Researcher: What is the target, and where does the nanobody sit on it?

Modeller: It is a bacterial TfoX N-terminal domain-containing protein, possibly just one domain of it. The site is mostly helical, with loops at its edges. Both structures and binding outcomes here are computed, not measured.

Researcher: I'll number each chain sequentially, without antibody numbering.

The target is: MTYSKEVETSIDGLIQSWPDIEKKEMFGALCYLTRGNMCFGIWQEYLIVRTGPELADRRLGEENVRPFEVTGRQMKGWVMVGREALEAETNLGEWLEIGKSFAQSLPEKG

The starting nanobody is: DVQLVESGGGLVQPGGSLRLSCAASESISSLTAVAWYRQGPGEQRELVAVIFRRGDTVYADSVKGRFTISRDNAKNMVYLLMSNLRPEDTAVYYCNRNIDGPWGQGTQVTVSS

What does it touch?

Modeller: In the binder's CDR2, F52 lies against target E97 and I98, R54 pairs with target E62, and D56 with target R58 and R59. CDR1's T32 meets target E94 and E97, while CDR3's N98 hydrogen-bonds to target E97, K100 and S101.

Researcher: Replacements are all in the binder, and each variant is compared with the working design, the best so far. What does R54E/D100E do?

Modeller: The modelled interface deteriorates sharply, and no reliable pose emerges. Glutamate at 54 would face target E62 with a like charge, a plausible cause, though the CDR3 replacement beside target P19 may contribute.

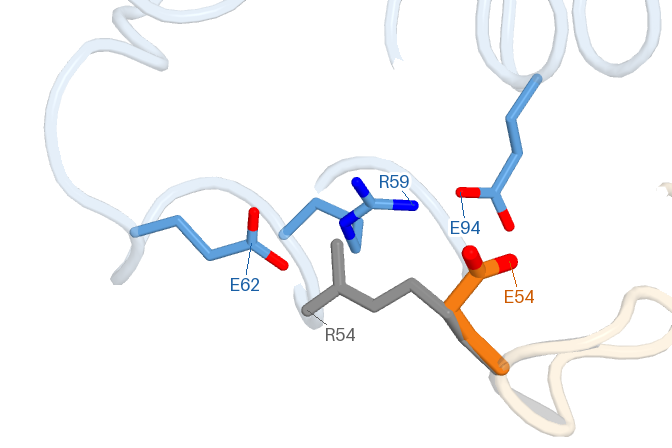
R54E laid onto the earlier pose near target R59, E62 and E94, with the old side chain gray, the new orange and the target blue. Dashes in these pictures mark polar contacts in a single prediction; a bond that most other predictions lack is treated as absent in the text.

Researcher: And R54M?

Modeller: It ranks worse. Methionine still touches target E94 but gives up the salt bridge to E62. That pairing seems to outweigh arginine's awkward closeness to target R59.

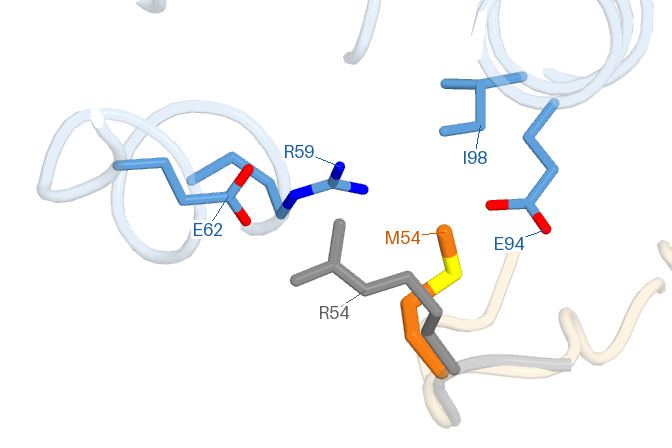
R54M with target R59, E62, E94 and I98.

Researcher: What about T57S/I99L?

Modeller: A predicted loss. In CDR2, serine adds a backbone hydrogen bond to target R58. In CDR3, leucine only grazes target W18 and K100, as isoleucine does. These contacts don't explain the decline.

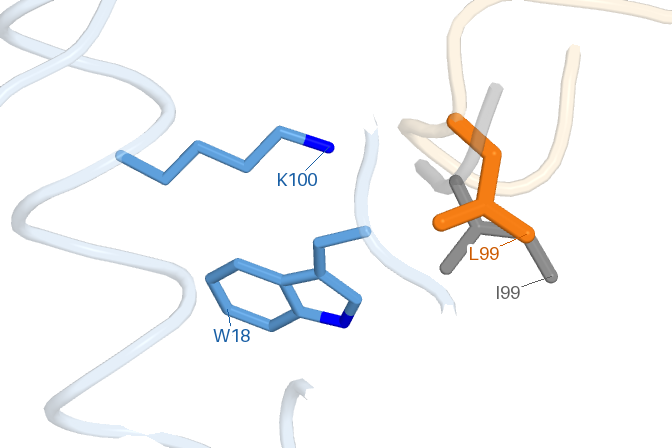
I99L with target W18 and K100.

Researcher: How does F52Y/R54S/N98R fare?

Modeller: It ranks far worse, and its placement is uncertain. It adds a hydroxyl near target I98, removes the partner for target E62 and replaces the hydrogen-bonding asparagine. Any of these could be responsible.

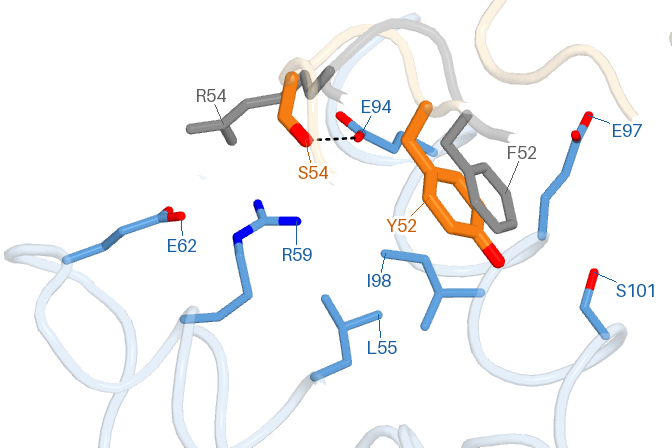
F52Y/R54S with target L55, R59, E62, E94, E97, I98 and S101.

Researcher: And D56S?

Modeller: A large predicted loss, leaving no dependable pose. Aspartate rests against target L55 and forms salt bridges with R58 and R59. Neutral serine cannot balance those arginines, which probably explains it.

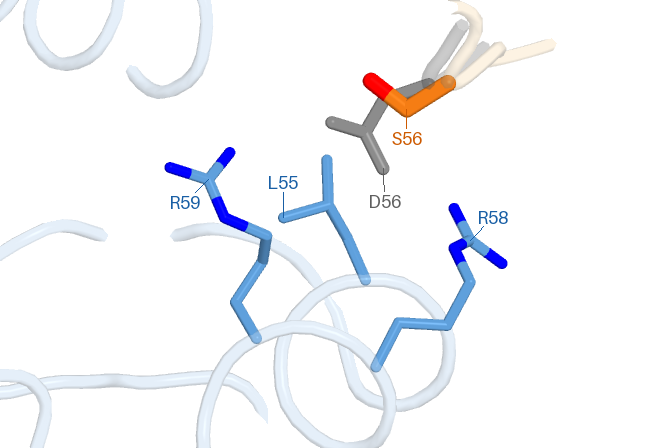
D56S laid onto the earlier pose near target L55, R58 and R59.

Researcher: What happens with A33R?

Modeller: The modelled interface improves, making this the working design. Where CDR1's alanine hardly reaches target E97, arginine lies along it and hydrogen-bonds to S101, so length and polarity both appear useful. Binder N98 loses its bond to target E97, but binder T32 gains one, and framework Y37 meets target Q104.

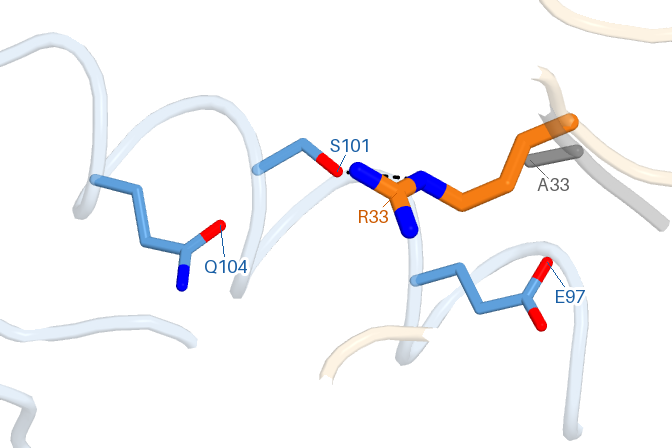
A33R with target E97, S101 and Q104.

Researcher: What about T32W/F52Y/D100G?

Modeller: It ranks far worse, with no trustworthy pose. Threonine's hydrogen bond to target E97 and aspartate's contact with target S17 are both at stake, and the bulkier rings may crowd the helix. The effects can't be separated.

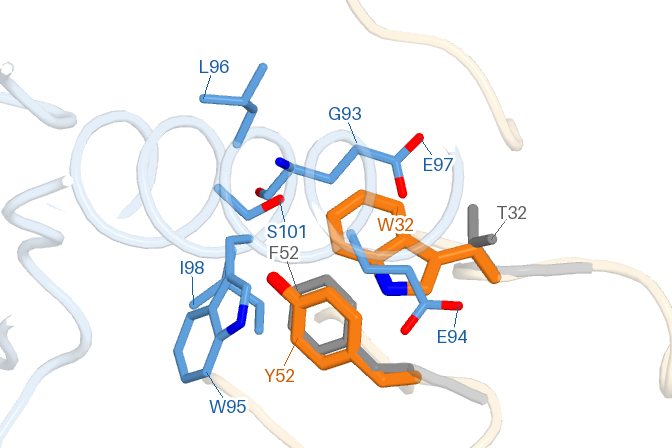
F52Y/T32W laid onto the earlier pose near target G93 through I98 and S101.

Researcher: And F52L/R54L?

Modeller: The modelled interface deteriorates badly and can't be reliably placed. The ring against target E97 and I98 goes, along with the charge facing E62. Being hydrophobic is apparently not enough for this pair.

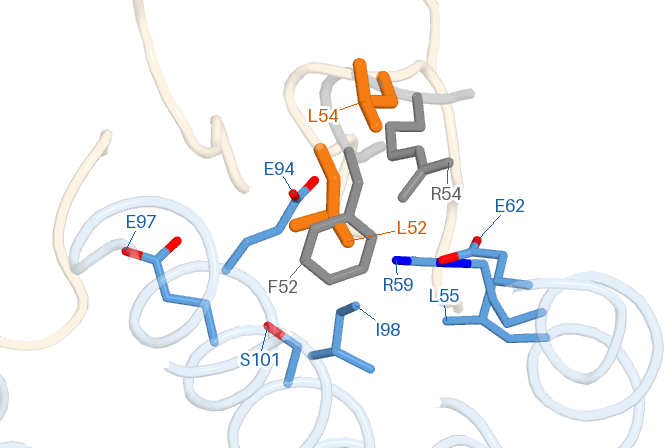
F52L/R54L with target L55, R59, E62, E94, E97, I98 and S101.

Researcher: How about I99V?

Modeller: A large predicted loss. Valine touches the same target residues, W18, E97 and K100, but binder T32 loses its hydrogen bond to target E97 and binder D100 its packing against target S17. A smaller side chain may seat the loops less well, though the contacts hardly explain so steep a drop.

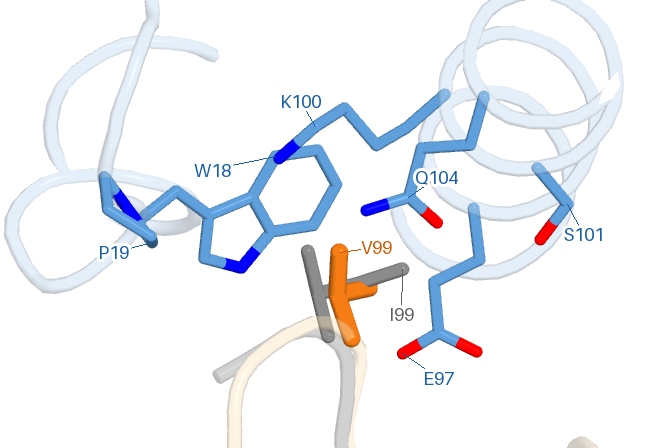
I99V with target W18, P19, E97, K100, S101 and Q104.

Researcher: And Y59V/I99W?

Modeller: It ranks better and becomes the working design. Tryptophan keeps isoleucine's contacts and adds target P19, S101 and Q104, while position 59 gives up a faint touch on target S105. Binder R33 gains a hydrogen bond to target Q104, and binder D100 leaves target S17. The broad ring is the likelier contributor, but it isn't tested alone.

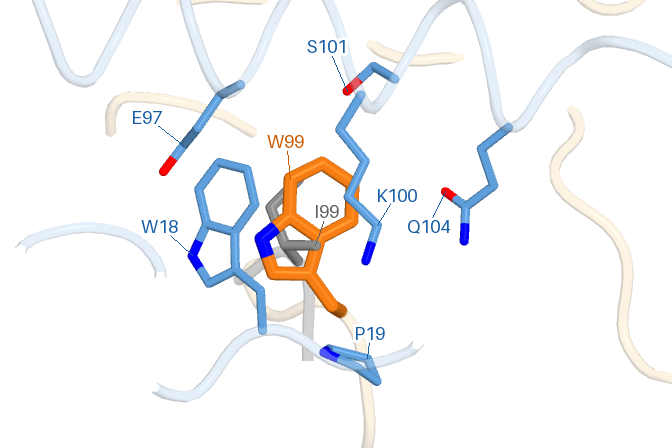
I99W with target W18, P19, E97, K100, S101 and Q104.

Researcher: What does F52H do?

Modeller: The modelled interface deteriorates. Histidine keeps target E97 and I98 but loses S101, which binder V58 picks up. A smaller, more polar ring probably suits the greasy I98 less well.

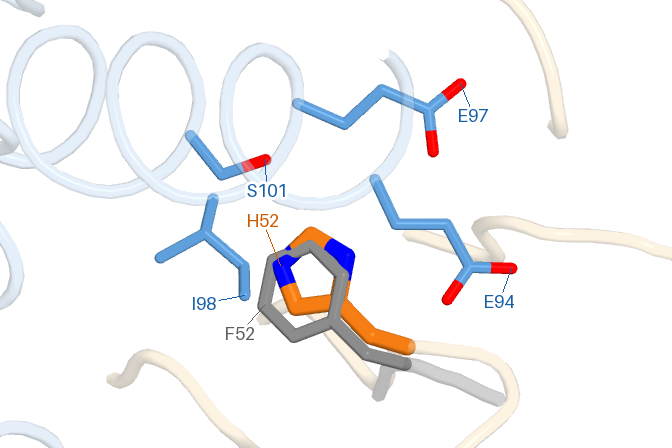
F52H with target E94, E97, I98 and S101.

Researcher: And D56N?

Modeller: It ranks far worse, without a credible pose. Asparagine has nearly aspartate's shape but no charge. Together with the serine result, that points to the salt bridges with target R58 and R59.

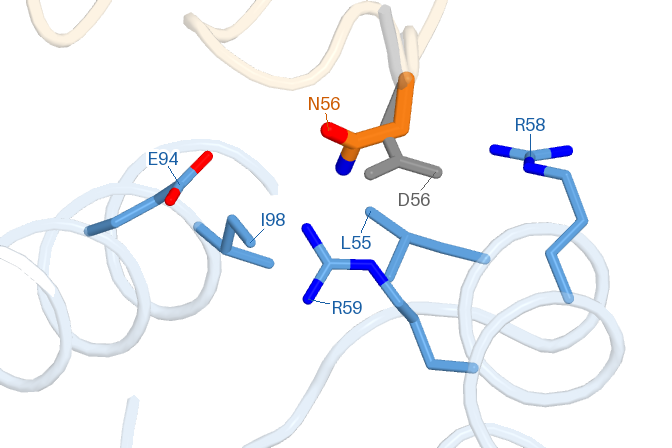
D56N laid onto the earlier pose near target L55, R58, R59, E94 and I98.

Researcher: What about R33K/D56N?

Modeller: A large predicted loss, with the pose unresolved. Lysine might not reproduce arginine's hydrogen bonds to target S101 and Q104, but D56N does comparable damage alone, so this says little about lysine.

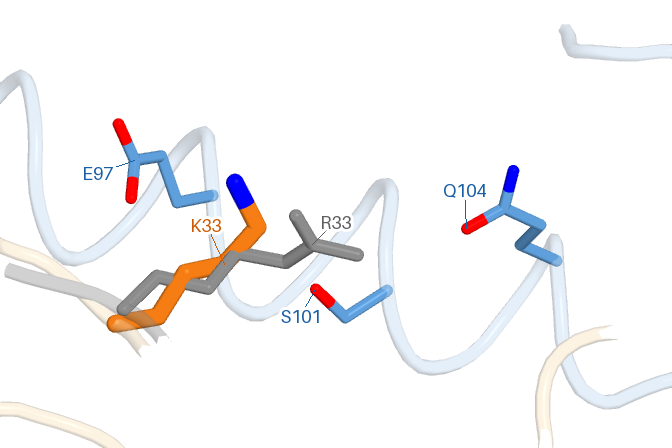
R33K laid onto the earlier pose near target E97, S101 and Q104.

Researcher: How does T32L/V58L/D100E fare?

Modeller: A predicted gain, and all three carry into the working design. L32 keeps target E97 and trades E94 for T90 and G93, while binder R53 and R54 gain backbone hydrogen bonds to target E94. L58 touches target F102 as valine does, and E100 only brushes target S17 and P19. Binder R33's bond to target Q104 goes. The rearrangement around E94 may help, but no replacement can take sole credit.

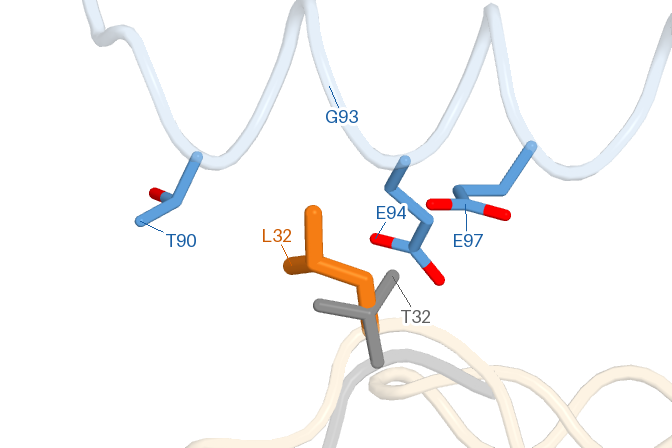
T32L with target T90, G93, E94 and E97.

Researcher: And R33E/F52Y/E100S?

Modeller: The modelled interface deteriorates severely, and no pose can be trusted. Glutamate at 33 would confront target E97, suggesting repulsion. Tyrosine at 52 is also suspect, though it only ever appears with other replacements.

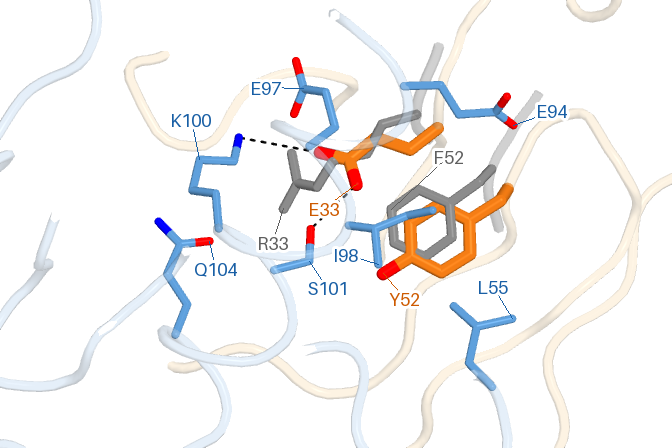
F52Y/R33E with target L55, E94, E97, I98, K100, S101 and Q104.

Researcher: What happens with L32V?

Modeller: It ranks worse. Valine contacts target E94 and E97, as threonine does, but misses T90 and G93, and binder R53 loses its backbone bond to target E94. Leucine's extra reach seems to matter.

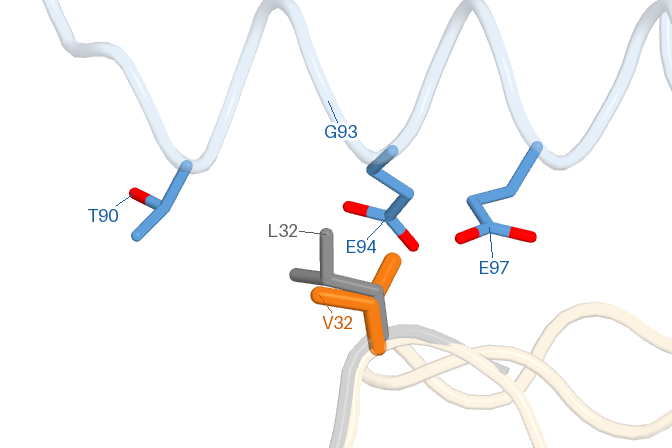
L32V with target T90, G93, E94 and E97.

Researcher: How about D56G/T57Y/E100Y?

Modeller: A large predicted loss. Y100 hydrogen-bonds to target S17 and lies against P19, but glycine abandons both salt bridges, and position 57 loses its backbone bond to target R58. Given the other results at 56, the missing charge is the leading suspect.

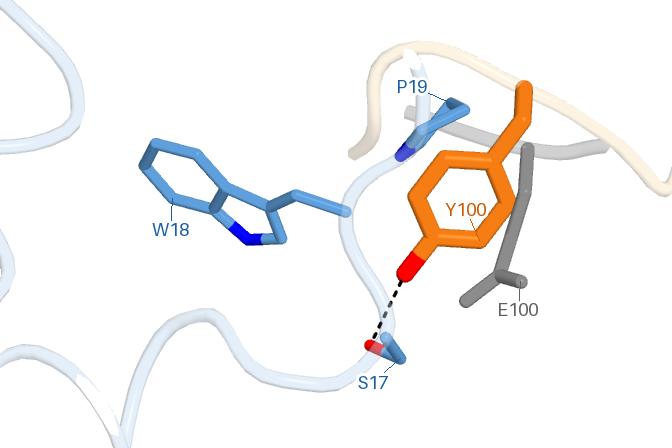
E100Y with target S17, W18 and P19.

Researcher: And F52H/W99R?

Modeller: It ranks far worse, with no convincing placement. Histidine alone gives a milder loss in an earlier design, so W99R probably adds to it, removing the broad ring and putting positive charge near target K100.

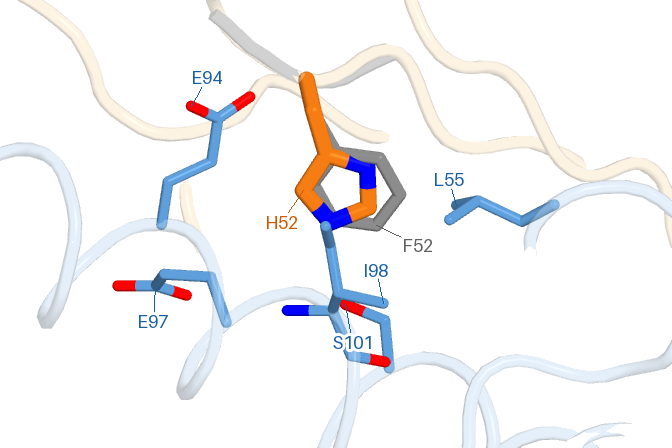
F52H laid onto the earlier pose near target L55, E94, E97, I98 and S101.

Researcher: What does R33L do?

Modeller: The modelled interface deteriorates greatly. Leucine still touches target E97 but cannot hydrogen-bond to S101, and binder L32, F52 and R53 each lose a contact. Arginine's charged tip seems to help hold its neighbours in place.

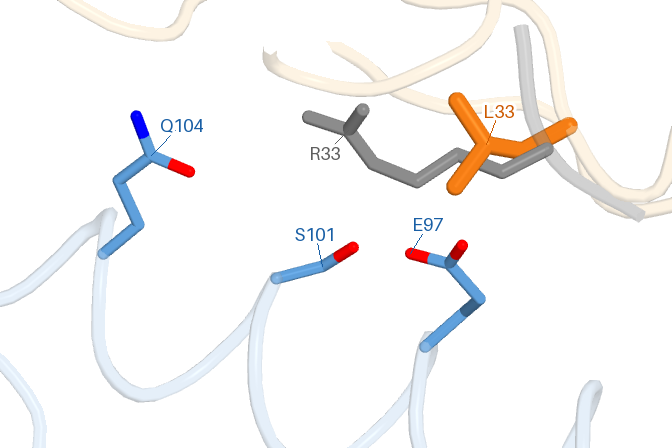
R33L with target E97, S101 and Q104.

Researcher: Which design is best overall?

Modeller: The one carrying T32L/A33R/V58L/Y59V/I99W/D100E. It ranks far better than the start, and its predicted interface is confident.

Its sequence is: DVQLVESGGGLVQPGGSLRLSCAASESISSLLRVAWYRQGPGEQRELVAVIFRRGDTLVADSVKGRFTISRDNAKNMVYLLMSNLRPEDTAVYYCNRNWEGPWGQGTQVTVSS

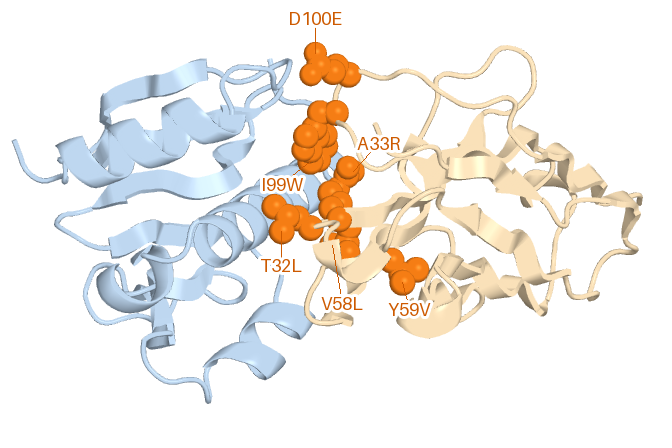
The final complex, with the target pale blue, the binder pale orange and side chains that differ from the start as orange spheres.

Researcher: So what does this target want from a binder?

Modeller: The predictions favor matched charges in CDR2: aspartate at 56 for target R58 and R59, and arginine at 54 for target E62. Along the helix carrying target E97 and S101, they favor leucine's reach at binder 32, arginine's length and hydrogen bonding at 33, and phenylalanine's nonpolar ring at 52. Tryptophan at 99 appears to suit the patch around target W18 and P19. Binder R53 and framework Y37 and K64 add polar contacts with target E94, Q104 and E54 respectively, but are untested, and the replacements at 58, 59 and 100 are never isolated.

Above all, the predictions argue against neutralizing 56 or putting leucine at 33. They also disfavor removing the positive charge at 54, shrinking 32 or 99, and making 52 more polar.